User: The target is UPF0223 protein SGO_1052 from Streptococcus gordonii.

Target sequence: MNKNYSYPLDLSWSTEELASVLSFLNDVEKAYESKVSAQQLLGSYAVFKEVVPSKAEEKRIGREFESVSGYSLYRAVQAAKNTEKGMISLGK

Starting nanobody, numbered sequentially: QVQLVESGGGMVQPGGSLRLSCAASGFTLGDYPMHWVRRAPGKGPEWVSTIMTSSKYTYYADSVKGRFTISRDNAKNTLYLQMNSLKPEDTALYYCAKEGYPPSGGKLPKLYWGQGTQVTVSS

In silico complex, binder last:
């Protein structure tokens, strides 16, 4: 089932910036839906932070994403930091 | 090598429909988020839509929401864009795109895309 929403995407982002934000959101989705390596998720998070350096904006994006998906960006990043090496799988 | 080949473009009247295809080779399309991007004459790239690896989540630019549907068939390694209720402002060269690896020096990854398929909406 596809969900077809305008997430908190910033229309001023270039296509590369937007793709990078969506790549990080995709890794968070993988952490909850199946699994993702901690290194992969931290790598995409680092690129996401280049686009969204503001913590306030990061939190806003996180709240809106969680309201639609049920997935927490914060918990995914913390799990990856605590794991460092290996796979993370958060389940629903 | 990563290759993306777009097809299915053409000329159509306003209100018409087209279905674009993007055949991928050199990678497993279902392992990556995939994007549609378009370039109207004389303009830079404009993001259109994205499908996530699970295919549960899709994203659309406001200008196409409700009219365009992104999908894929992982067995065929192919991405699609169903375009309905087409408008003259949808006239553009349409590309499917994949994010590459981050370059050294900490800058954003570049997008890979094919040669594009032309969509022209006019009477």

All structures and outcomes here are predicted rather than measured, so real binding may differ.

How would L108P/P109V change the binder's engagement with the target?

Reply: Predicted engagement is about unchanged, so the starting design remains the reference, the best so far. In CDR3, P108 keeps leucine's contacts with target E16 and E17 but loses V51. V109 rests against target A19 and S20 and forms a backbone hydrogen bond to S20, which proline only grazes.

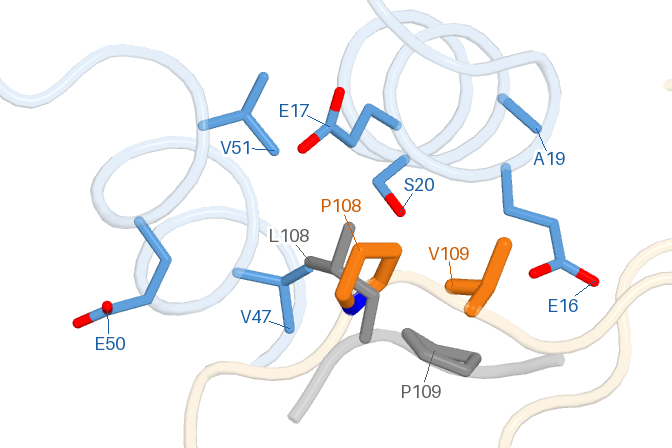
L108P/P109V near target E16, E17, A19 and S20, with old side chains gray, new ones orange and target residues blue. Throughout, dashed lines are the polar contacts of just the one model drawn; the text follows the consensus of the predictions, so the two can differ.

User: How would you characterise the impact of M52L/E99V on the bound state?

Reply: The modelled bound state is destabilised, and the reference stays. In CDR2, L52 trades target L22 and L25 for E29. In CDR3, V99 still touches target A19 but loses glutamate's hydrogen bonds to S20 and S23. Either substitution could be responsible.

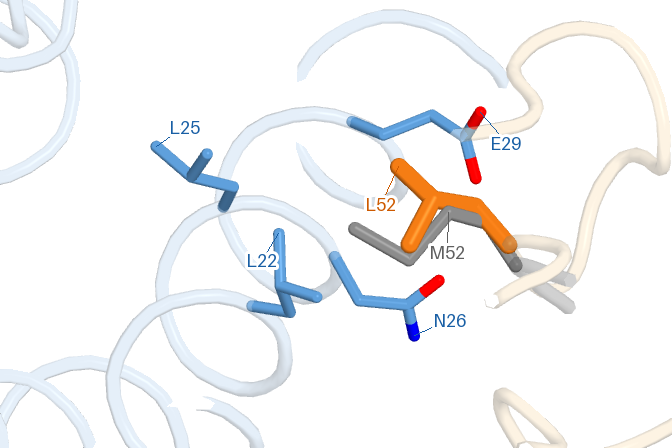
M52L beside target L22, L25, N26 and E29.

User: Could M52L/T53S/P109V weaken the interaction?

Reply: Unlikely; it is predicted to strengthen it, and this candidate becomes the reference. L52 exchanges target L22 and L25 for E29 and F65. Neighbouring S53 keeps threonine's hydrogen bonds to target N26 and adds bonds to E29, while V109 again bonds to target S20. The richer polar network may help, though no substitution is isolated.

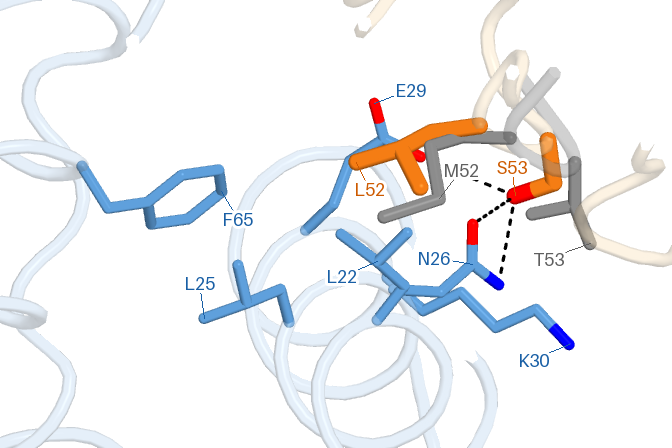
M52L/T53S with target L25, N26, E29 and F65.

User: Would ordering S53N/S55T/L108S give me a better binder?

Reply: No, a far worse one is expected, so the reference holds. In the reference, S53 bonds to target N26 and E29, S55 in CDR2 grazes target N2, and L108 touches target E16 and E17. The candidate cannot be placed reliably, leaving no new contacts to explain the loss.

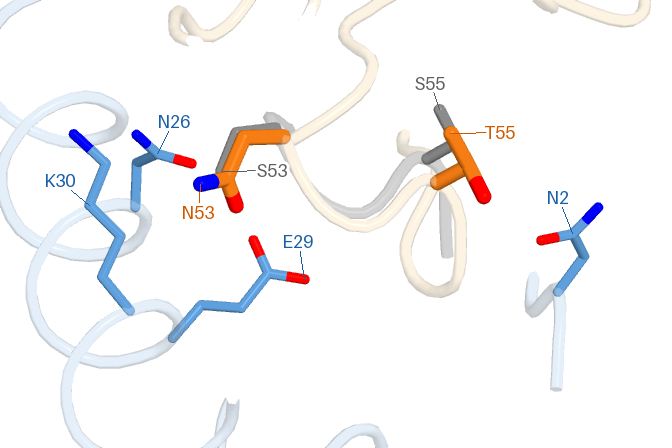
S53N/S55T with target N2, N26, E29 and K30.

User: Does W47L/L52K/K107W show enhanced affinity over the reference?

Reply: No, predicted affinity is greatly diminished, and the candidate is dropped. Beforehand, framework W47 touches target L9 and L18, L52 reaches target F65, and K107 in CDR3 skims target V47. A charge at 52 may suit that partly nonpolar site poorly, but no dependable binding arrangement emerges to check this.

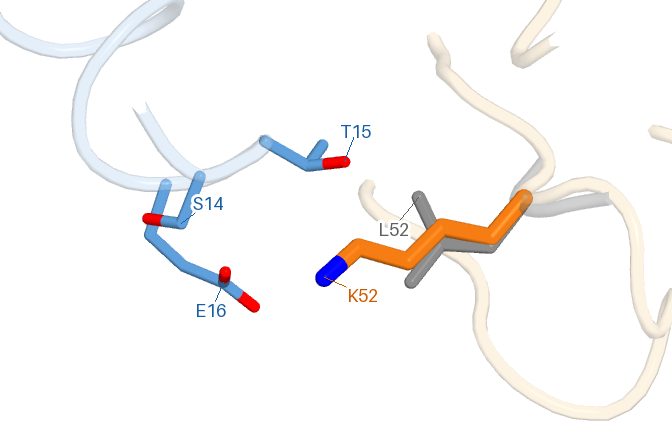
L52K near target S14, T15 and E16, with the old binder overlaid on the new pose.

User: How would L52M/S55G/E99L change engagement?

Reply: It sharply weakens predicted engagement, so the reference stays. M52 returns to target L22 and L25, and G55, like serine, only brushes target N2. L99 touches target A19 instead of bonding to S23. Binder S53 and S54 also lose hydrogen bonds to target E29, a plausible part of the cost.

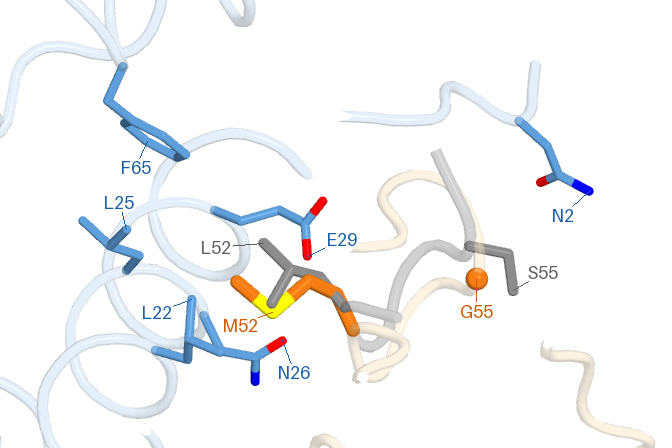
L52M/S55G with target N2, L22, L25, E29 and F65.

User: What does K107F/L108I do to the bound state?

Reply: Its computed stability is essentially unaltered, and the reference stands. F107, like lysine, hardly reaches target V47, while I108 keeps target E16 and E17 and adds V51. The aromatic ring seems to find little to lie against.

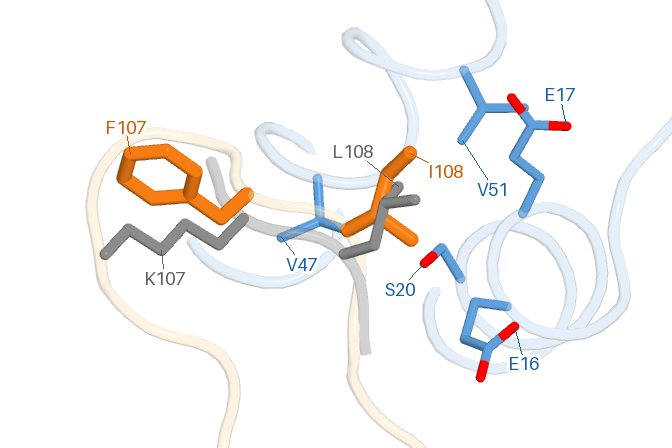
K107F/L108I near target E16, E17, V47 and V51.

User: Could Y32W/S55G/L108P weaken the interaction?

Reply: Unlikely; a stronger interaction is predicted, making this the new reference. In CDR1, W32 grazes target N26, where tyrosine has no steady contact. G55 stays marginal, and P108 keeps target E16 but loses E17. Binder L52 gains target L25, while S53 loses a bond to target E29. These mixed changes do not readily explain the gain.

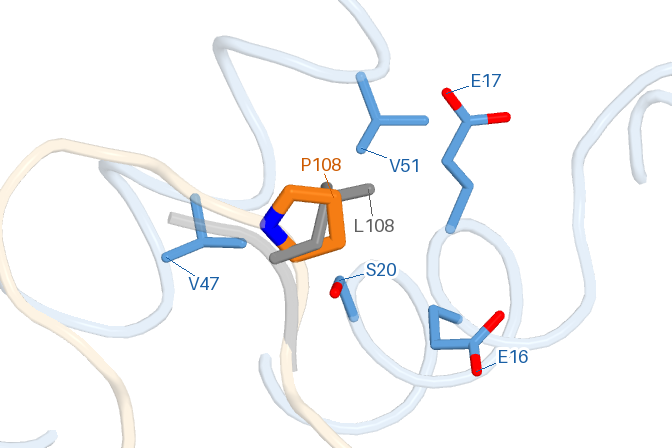
L108P beside target E16, E17, S20 and V51.

User: Would ordering W47L/T50I/S54Y give me a better binder than I have now?

Reply: No, an equivalent one is expected, and the reference is kept. The binder shifts, with L47 touching target Y5 instead of T15 and L18. In CDR2, I50 retains target L22, while Y54 swaps serine's side-chain bond to target E29 for packing against E29, K30 and E33. Gains and losses may cancel.

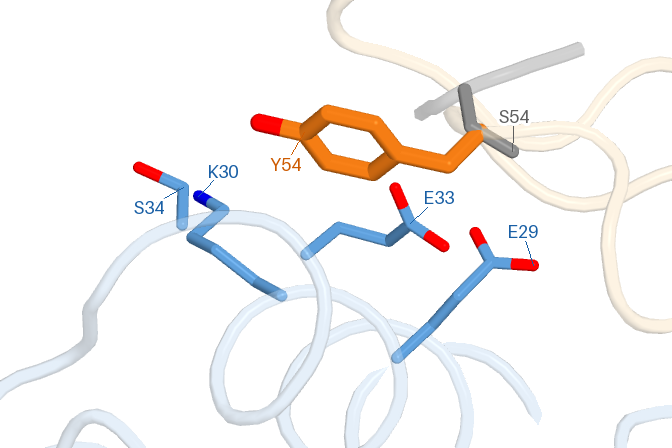
S54Y with target E29, K30, E33 and S34.

User: Does L29F/E99P show enhanced affinity?

Reply: Yes, predicted affinity is enhanced, and this candidate becomes the reference. Binder position 29, in CDR1, has no steady target contact with either residue, and P99 gives up the hydrogen bond to target S23. Elsewhere, binder D31 gains a backbone bond to target N26, S53 regains its bond to target E29, and P102 meets target G43. The benefit may therefore come indirectly, through loop shape.

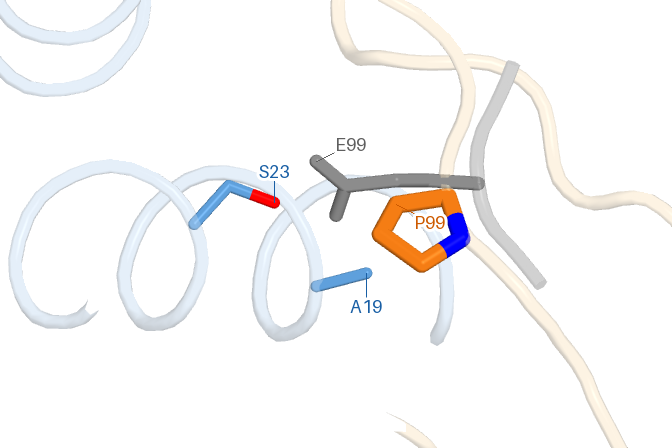
E99P near target A19 and S23.

User: How would W32Y/S53T/G100A change engagement?

Reply: It weakens modelled engagement, so the reference stays. Y32 still only brushes target N26, and position 100 in CDR3 still lacks steady contact. T53 touches target K30 but loses the side-chain bond to E29. Binder D31 also loses its bond to target N26, and P102 leaves target G43 and S44; any of these losses may contribute.

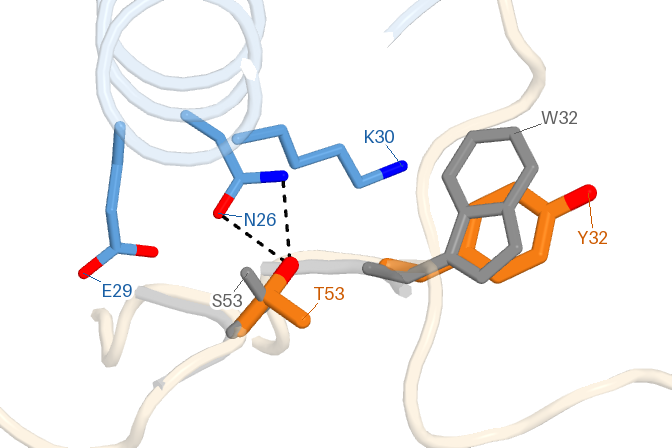
W32Y/S53T with target N26, E29 and K30.

User: How would you characterise the impact of S53I/P102N on the bound state?

Reply: It is strongly destabilised in the prediction, and the reference holds. I53 keeps the backbone bonds to target N26 and E29 but lacks the hydroxyl for serine's side-chain bonds. In CDR3, N102 touches target V47 in place of G43 and S44. Losing either the hydroxyl or proline's rigidity could matter.

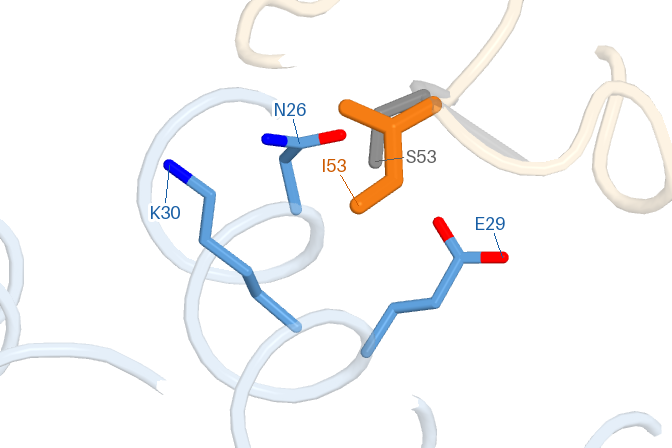
S53I beside target N26, E29 and K30.

User: Could W47Y/P102K weaken the interaction?

Reply: Yes, it is predicted to weaken it greatly, so neither substitution is kept. Y47 retains target L18 and adds L9. K102 leaves target G43 and S44 for Q40 and comes close to target K30, where the positive charges may repel.

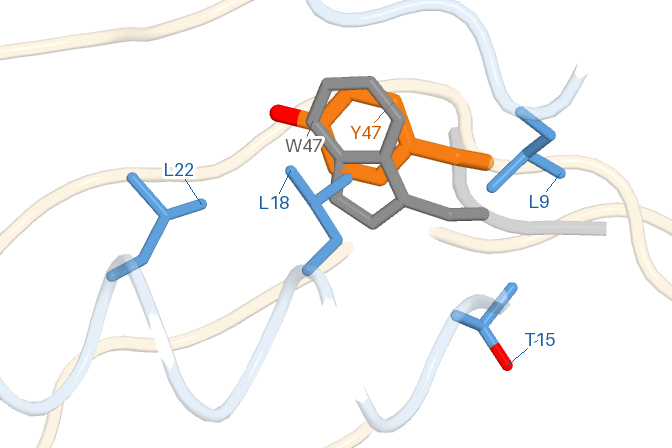
W47Y with target L9, T15, L18 and L22.

User: Would ordering W47M/T50V/K107I give me a better binder?

Reply: No, a worse one is expected, and the reference remains. M47 keeps target L18 and adds T15, V50 retains target L22, and I107 still barely reaches target V47. Binder L52 loses target L25 and P108 loses target E17, but the contacts reveal no clear cause.

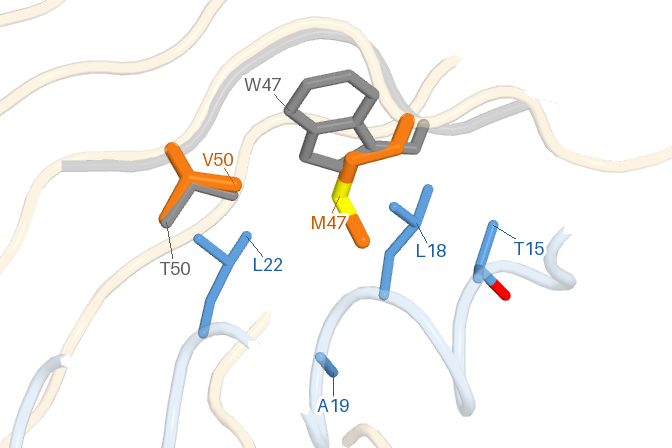
W47M/T50V near target T15, L18, A19 and L22.

User: Which design is best overall, and what does this target want?

Reply: The best carries L29F/Y32W/M52L/T53S/S55G/E99P/L108P/P109V. It is predicted to be far better than the start, with a confidently modelled interface.

Its sequence: QVQLVESGGGMVQPGGSLRLSCAASGFTFGDWPMHWVRRAPGKGPEWVSTILSSGKYTYYADSVKGRFTISRDNAKNTLYLQMNSLKPEDTALYYCAKPGYPPSGGKPVKLYWGQGTQVTVSS

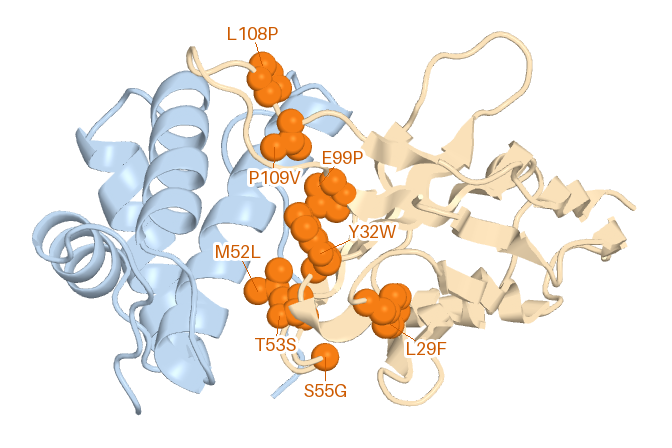
The final complex, target pale blue and binder pale orange, with side chains that differ from the start as orange spheres.

The predictions favor small hydrogen-bonding residues in CDR2: S53 against target N26 and E29, with S54 also bonding to E29. Around them, nonpolar L52 meets target L25 and F65, K56 forms a salt bridge with target E33, and aromatic Y57 lies against target Y71. Binder W47, T50 and Y59 cover the target's nonpolar L18 and L22.

In CDR3, they favor compact nonpolar residues: P102 against target G43 and S44, P108 against target E16 and E17, and V109 against target A19 and S20. Glutamate's hydrogen bonds at binder position 99 appear dispensable.

They discourage larger side chains at binder position 53 and lysine at 52 or 102, and no candidate replacing W47 or K107 improves on its reference. Because the substitutions come in groups, each single-position preference remains an inference.